Mutating a minibinder against an Actinomycetes STAS domain-containing protein

Target: MHVIVGTDRTRIVLSGEVDADLGPELQEATAEAEQRGLPIEVDAHHVTFMDSSGVAFLARLSIRSEHRVRLLRVPPTVRFLLEVTRIGELLDVVDDDDTAEPFEPVDSTTP

Starting binder, 70 residues: KNHNKEPPTAENPPVIIEFLEDLYGMLQGDRRRLTRELGYGDASPVEIRRVEKILDAIAKKIAELKALLA

Here is the predicted structure of the unmutated complex.
């Protein structure tokens, strides 16, 4: 898990299993994001598992943030959990990566 | 509390109910904490309303699923 603080946004990158074992790290990420007071983005692209602890984390961010939390690149398993809890209604669920501008390489002369 | 690693799915309502009840308990604790923090000026009424809205939605979903199993 990574927290990336920019000039206008805080990005939290989740990976692997998001469960109770991450509790302290999730608390630290929440506190850091709250301290900054900037719009929050959570990137879930590499999440493989999420339980109630992980969903509670997303809910806590949504409760404490003055801005709607953007949730990026949501795997199907996480999407289902957000739908059944209706916590997805509190988030801006974004299917496209805001860094997904395609890189167009210079044409190669050797096919 | 409960460390059940079985992921909830649409095909297993009792597992979903257990997941929702665990989530409800955690957020109910959060609501109690926010209520105390409101008294200290460390939380706002907006935050309490947000968590109460989430708790209400979860409780309704639990009741809905339990009714389907009855």
């Amino acid at each position: 898990m990574h927290v990336i603080v920019g000039t206008d946004r805080t990005r939290i990158v989740l990976s692997g299993e998001v469960d109770a074992d991450l509790g302290p790290e999730l608390q630290e990420a929440t506190a850091e994001a709250e301290q900054r007071g900037l719009p929050i983005e959570v990137d879930a692209h590499h999440v493989t598992f999420m339980d109630s602890s992980g969903v509670a984390f997303l809910a806590r961010l949504s409760i404490r943030s003055e801005h709607r939390v953007r949730l990026l690149r949501v795997p199907p398993t996480v999407r289902f959990l957000l739908e059944v809890t209706r916590i997805g209604e509190l988030l801006d669920v974004v299917d496209d990566d805001d860094t997904a501008e395609p890189f167009e390489p210079v044409d190669s002369t050797t096919p | 509390k409960n460390h059940n690693k079985e992921p909830p799915t649409a095909e297993n309502p009792p597992v979903i109910i257990e997941f929702l009840e665990d989530l409800y308990g955690m957020l109910q604790g959060d609501r109690r904490r926010l209520t105390r923090e409101l008294g200290y000026g460390d939380a706002s009424p907006v935050e309490i309303r947000r968590v109460e809205k989430i708790l209400d939605a979860i409780a309704k979903k639990i009741a809905e699923l339990k009714a389907l199993l009855a």

The target site has a mostly helical, nonpolar surface (V55, A56, A59, I63, F80, L81, V84, I87, L90), along with basic R60 and R64 and acidic E17 and D19. The binder meets it with an N-terminal loop and two helices. Every structure and verdict here comes from computation, and no affinity has been measured. Each mutant is built on and compared with the best design so far, called the reference, which changes only where stated.

1. H3→L + F19→M. Binder H3, in the loop, has no steady contact, while F19 in helix 1 rests against target D51, S52, V55, L81 and T85. Predicted binding is essentially unchanged. M19 keeps only S52 and T85, but a long nonpolar side chain apparently fills enough of the space.

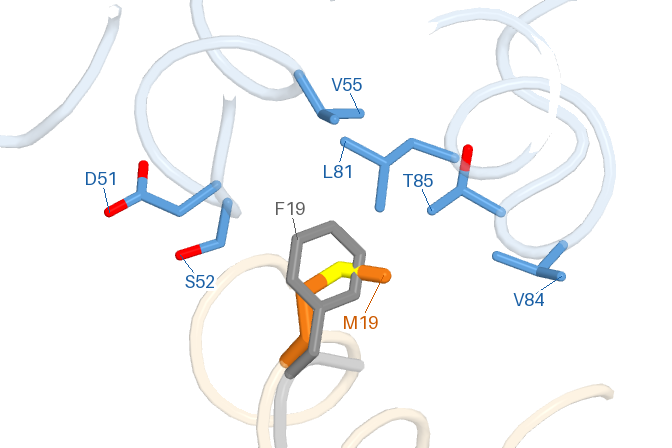
F19→M beside target S52, V55, L81 and T85, with the old side chain gray, the new one orange and target residues blue. In every panel, a dashed line is a polar contact in that particular model; the text goes by what most predictions agree on, which may be fewer bonds.

2. F19→S. The same ring, with its contacts around target V55 and L81, gives way to a small polar group. This mutant is expected to be a weaker binder. Serine only grazes S52, and since methionine is tolerated, lost nonpolar bulk is the likely cause.

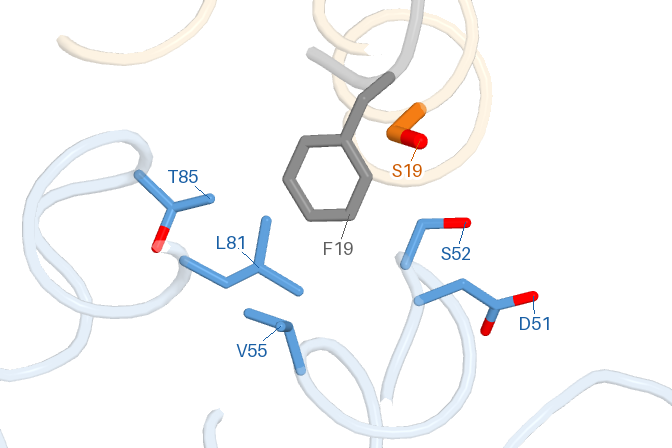
F19→S with target D51, S52, V55, L81 and T85.

3. H3→E. A loop histidine with no lasting target partner becomes acidic. The result is comparable by the score. E3 finds no partner either, which probably explains the indifference.

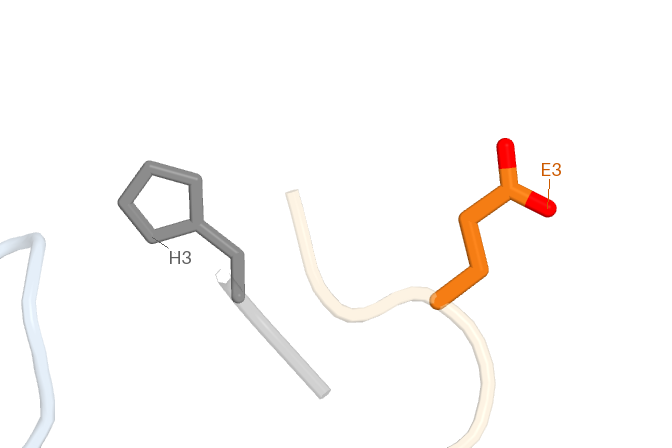
H3→E, with the old binder overlaid on the new pose and no target residue nearby.

4. L27→Y. This helix 1 leucine sits against target A59. Predicted binding is sharply reduced. Y27 touches A56, A59 and I63 and hydrogen-bonds to the backbone of V55 and A56, while binder I16 loses target F80 and binder R33 nears the like-charged target R64. The ring may be too large here, gaining local contacts at the expense of the overall fit.

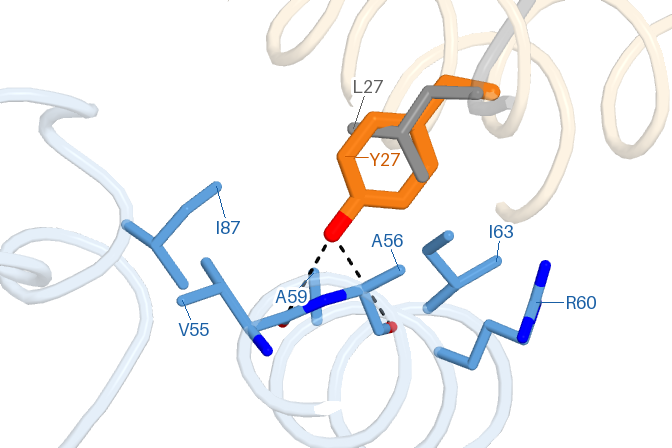
L27→Y with target V55, A56, A59 and I63.

5. K5→R + R50→K. Binder K5 pairs with target D19 and leans on F49; R50 in helix 2 contacts target I63 and hydrogen-bonds to the backbone of I63 and S65. The swap is computed to be neutral. R5 adds a salt bridge to E17, and K50 bonds to the backbone of S62 and S65. Both keep their charge and similar roles, though small opposing effects could be hidden.

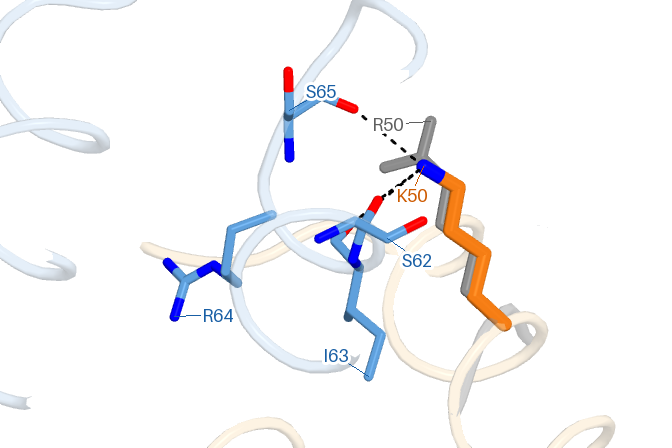
R50→K with target S62, I63, R64 and S65.

6. E6→P + L38→A. Neither E6 in the binder's loop nor L38 in helix 1 steadily touches the target. The mutant scores level with the reference. The new residues make no contacts either, and a few losses elsewhere, including the bridge from binder K5 to target D19, carry no evident cost.

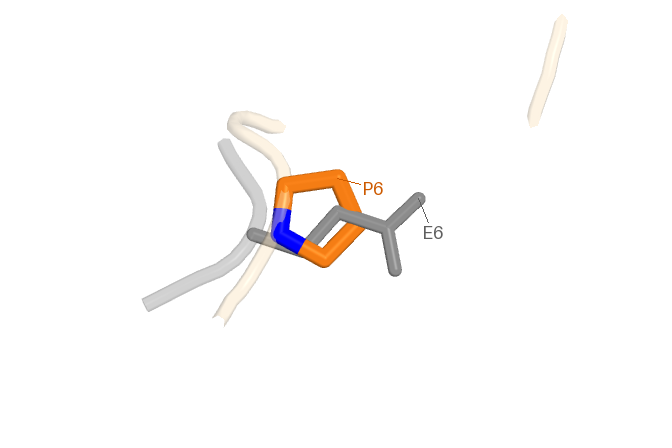
E6→P, with no target residue close enough to draw.

7. L23→K + D30→E. In helix 1, L23 lies against target V55, A56 and T85, and D30 forms a salt bridge with target R60. The pair is computed to be strongly unfavorable. No reliable bound arrangement emerges, so new contacts cannot be described. Burying lysine's charge in a nonpolar patch is a plausible cause, but neither mutation is tested alone.

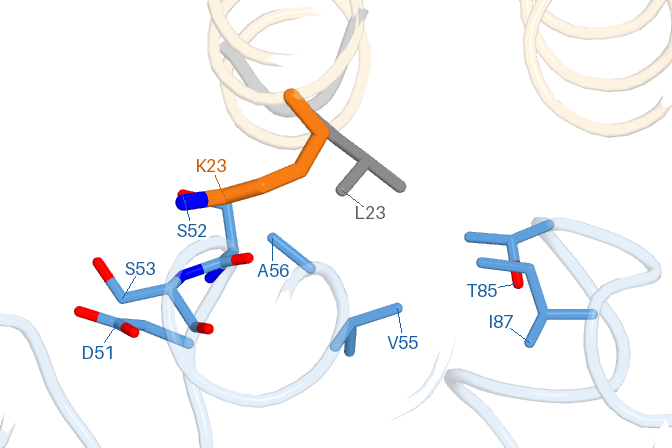
L23→K laid onto the earlier design's pose, near target V55, A56 and T85.

8. L34→Y. This helix 1 leucine lies along target R64. Predicted binding stays about the same. Y34 retains R64 and also reaches I63, so there seems to be room for a ring but little reward for it.

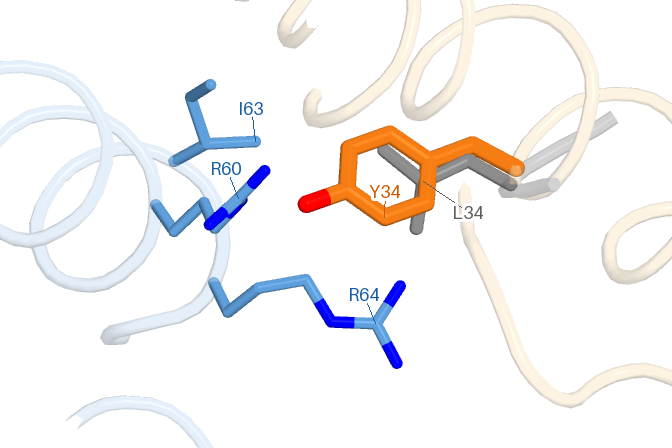
L34→Y with target R60, I63 and R64.

9. K53→F. The lysine, in helix 2, has no persistent target contact. The mutant is superior by the score and becomes the reference. F53 settles against target R86, E89 and L90, and binder I58 gains target T85, although binder K5 loses its D19 bridge. The ring probably extends the interface by covering L90 and the aliphatic stems of the two charged residues.

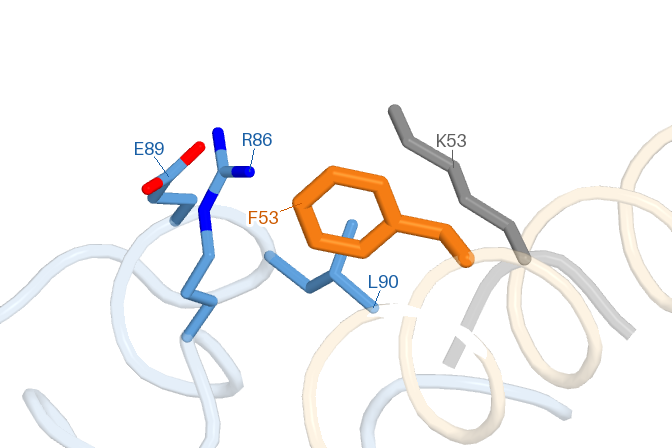
K53→F with target R86, E89 and L90.

10. K5→R + I16→L. In this reference, binder K5 pairs with target E17 and touches F49, while I16 in helix 1 meets target F80. Predicted binding is improved, and both mutations are carried forward. R5 bridges both E17 and D19, and L16 stays on F80. Arginine's broad guanidinium group may suit the two carboxylates, but the same mutation brings no net gain in mutant 5, so credit stays with the pair.

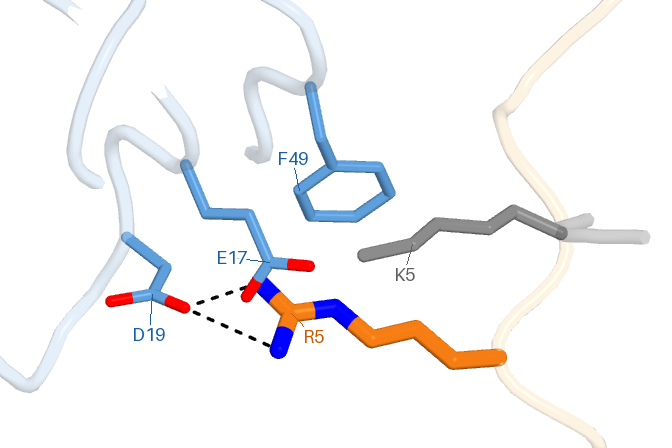
K5→R near target E17, D19 and F49, with the old binder overlaid on the new pose.

11. R5→F + V51→F. Binder R5 engages target E17, D19 and F49, and V51 in helix 2 touches target I63. A much weaker binder is expected. F5 holds no steady contact; F51 stays on I63, but binder I54 loses that residue and binder L34 loses target R64. Missing salt bridges and crowding around I63 could both contribute.

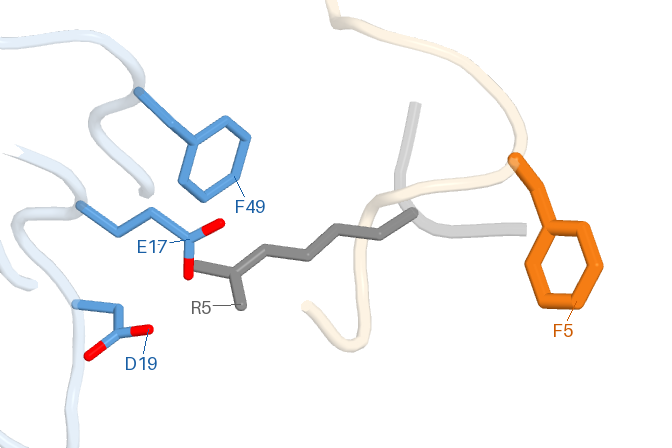
R5→F with target E17, D19 and F49.

12. R5→Y + E47→Y. Binder R5 bridges the acidic pair, while E47 in helix 2 contacts target I63 and forms a salt bridge with R64. The mutant is inferior by the score. Y5 keeps only F49, and Y47 lies against I63 and R64, hydrogen-bonding to the latter's backbone. Neutral rings seem a poor trade for charge pairing, though the two effects cannot be separated.

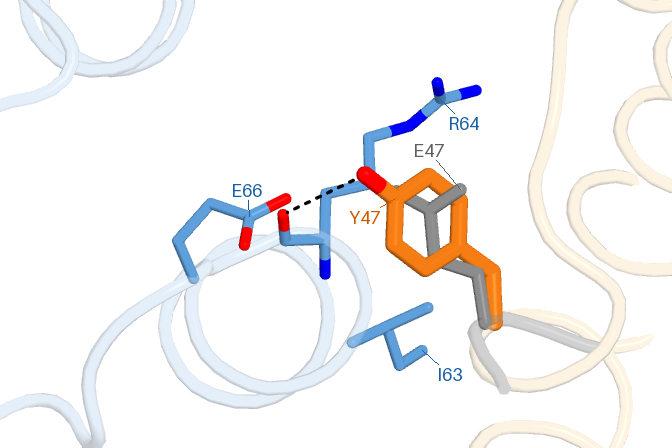
E47→Y with target I63, R64 and E66.

13. F19→Y + L27→M. Binder F19 now covers target D51, S52, V55 and L81, and L27 meets target A59. The combination is computed to be unfavorable. Y19 adds hydrogen bonds to the backbone of M50, D51 and S52, and M27 adds A56. These contacts do not explain the decline; the cost of burying a hydroxyl is one possibility.

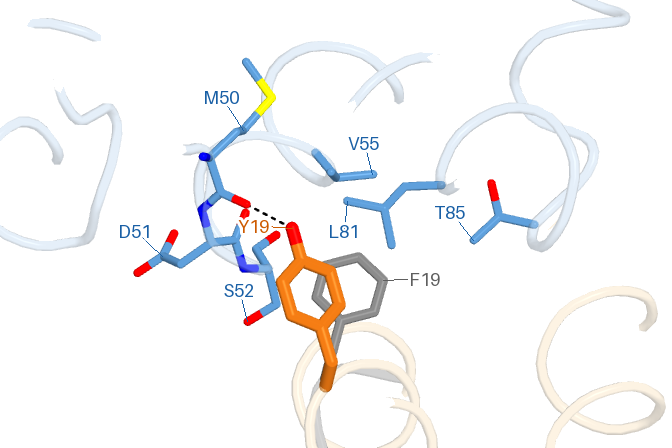
F19→Y with target M50, D51, S52, V55 and L81.

14. K1→S + D22→E. The binder's terminal K1 only brushes target E17, and D22 in helix 1 scarcely reaches target S52. This mutant is expected to be a stronger binder and takes over as the reference. S1 hydrogen-bonds to target D21 and E22 to S52, while binder M26 loses target A56. Glutamate's extra methylene plausibly supplies the reach, but either mutation could account for the gain.

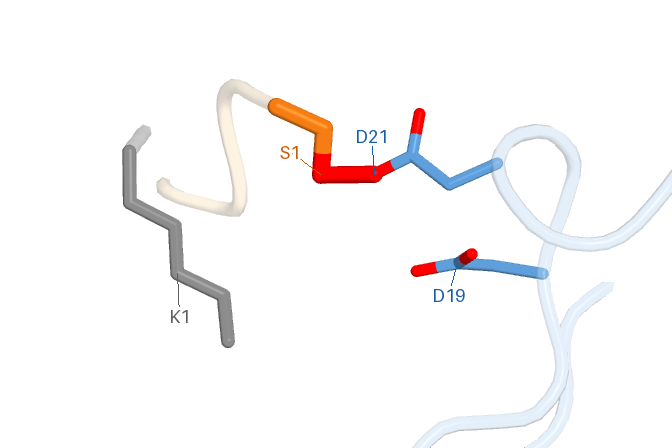
K1→S near target D19 and D21, with the old binder overlaid on the new pose.

15. F53→W. Binder F53 covers target R86, E89 and L90. By the score, the two designs are about equal. W53 covers the same residues, suggesting that the smaller ring already does what this patch needs.

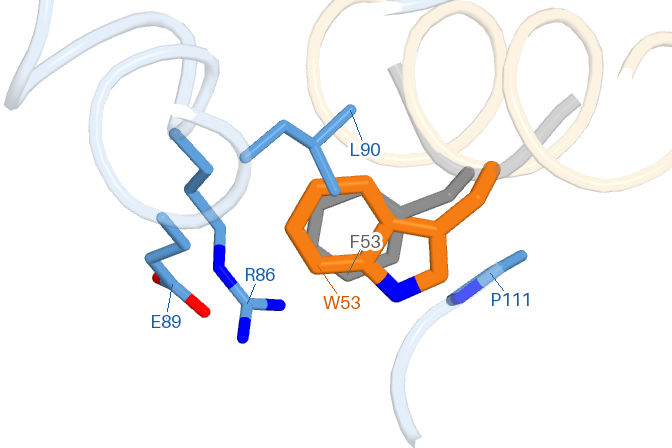
F53→W with target R86, E89, L90 and P111.

16. R5→S + E47→I. Binder R5 pairs with target E17 and D19, and binder E47 with target R64. Predicted binding is reduced. S5 just skims F49, and I47 touches I63 and R64 without a salt bridge; binder S1 and L34 also lose their partners. As in mutant 12, removing complementary charges is the likely problem, with each position's share unknown.

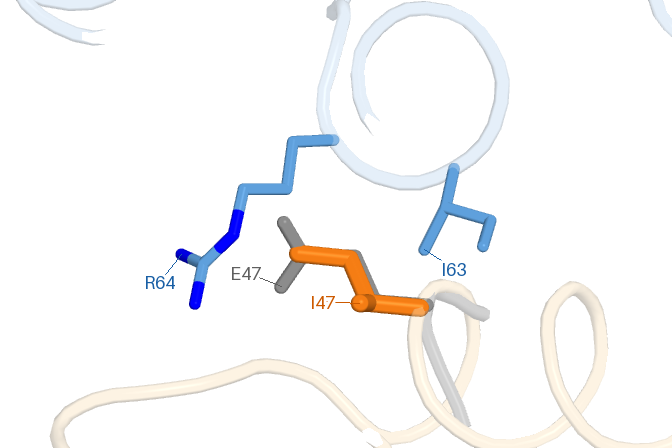
E47→I with target I63 and R64.

17. A10→G + L23→F. Binder A10, in the loop, touches target F80, and L23 sits on target V55 and A56. The score rates this mutant inferior. G10 nearly loses F80, while F23 spreads onto A59, T85 and I87 as binder L27 loses A59 and binder I58 loses T85. The ring may displace its neighbors, and glycine may loosen the loop.

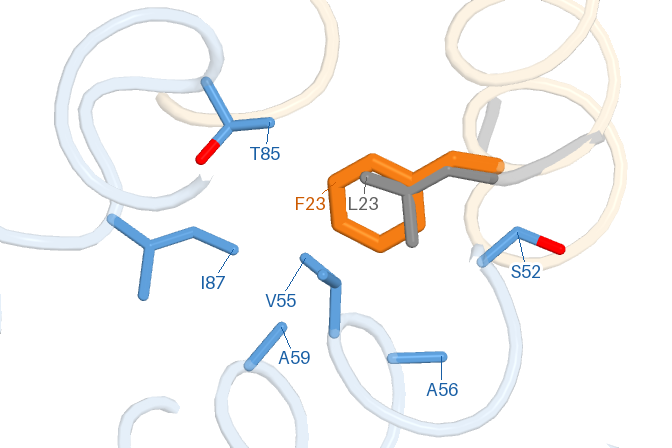
L23→F with target V55, A56, A59, T85 and I87.

18. E22→S. Binder E22 hydrogen-bonds to target S52. The mutation is computed to make little difference, so E22 stays. Serine makes a bond to S52 too, which suggests that neither length nor negative charge is essential. The bond from binder S1 to target D21 disappears without evident penalty, as it also does in mutant 15.

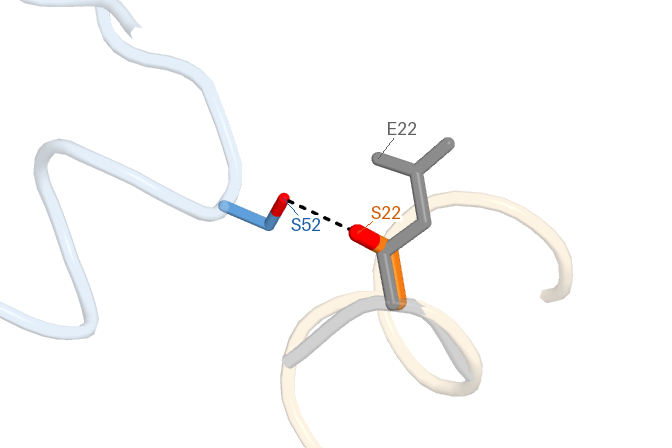
E22→S with target S52.

The best design overall is mutant 14, which carries K1→S + K5→R + I16→L + D22→E + K53→F. Its predicted binding is greatly improved over the start, and its interface is modelled with confidence.

Final binder: SNHNREPPTAENPPVLIEFLEELYGMLQGDRRRLTRELGYGDASPVEIRRVEFILDAIAKKIAELKALLA

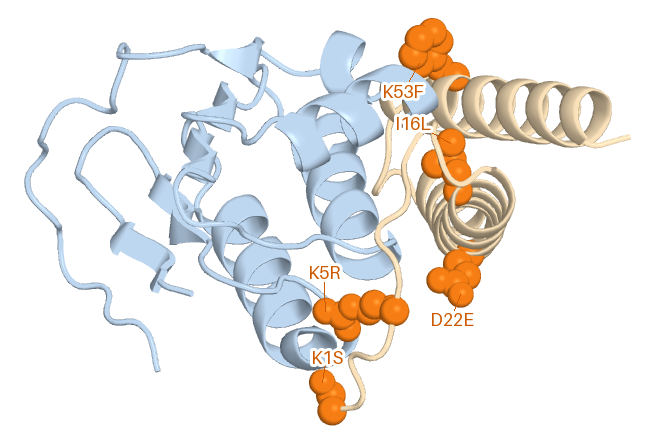
The final complex, with the target pale blue, the binder pale orange and side chains that differ from the start as orange spheres.

For this target, the predictions favor a nonpolar helix 1 face of well-matched size: binder F19, L23 and L27 over target V55, A56, A59 and L81, with binder A10 and L16 on target F80. Position 19 tolerates methionine but fares worse with serine. On helix 2, they favor V51 and I54 around target I63, and an aromatic ring at position 53 against target R86, E89 and L90, the only gain traced to a single mutation.

Around that core, the preferred designs offer complementary polar groups: binder R5 for target E17 and D19, a hydrogen-bonding side chain at 22 for target S52, and acidic binder D30, E37 and E47 for target R60 and R64. The predictions argue against tyrosine at 27 and, on the less certain evidence of paired mutations, against lysine or phenylalanine at 23, phenylalanine at 51, tyrosine at 19, and removing the charges at 5 and 47. A larger side chain that touches more of the target is often no better by the score, so check what its neighbors lose.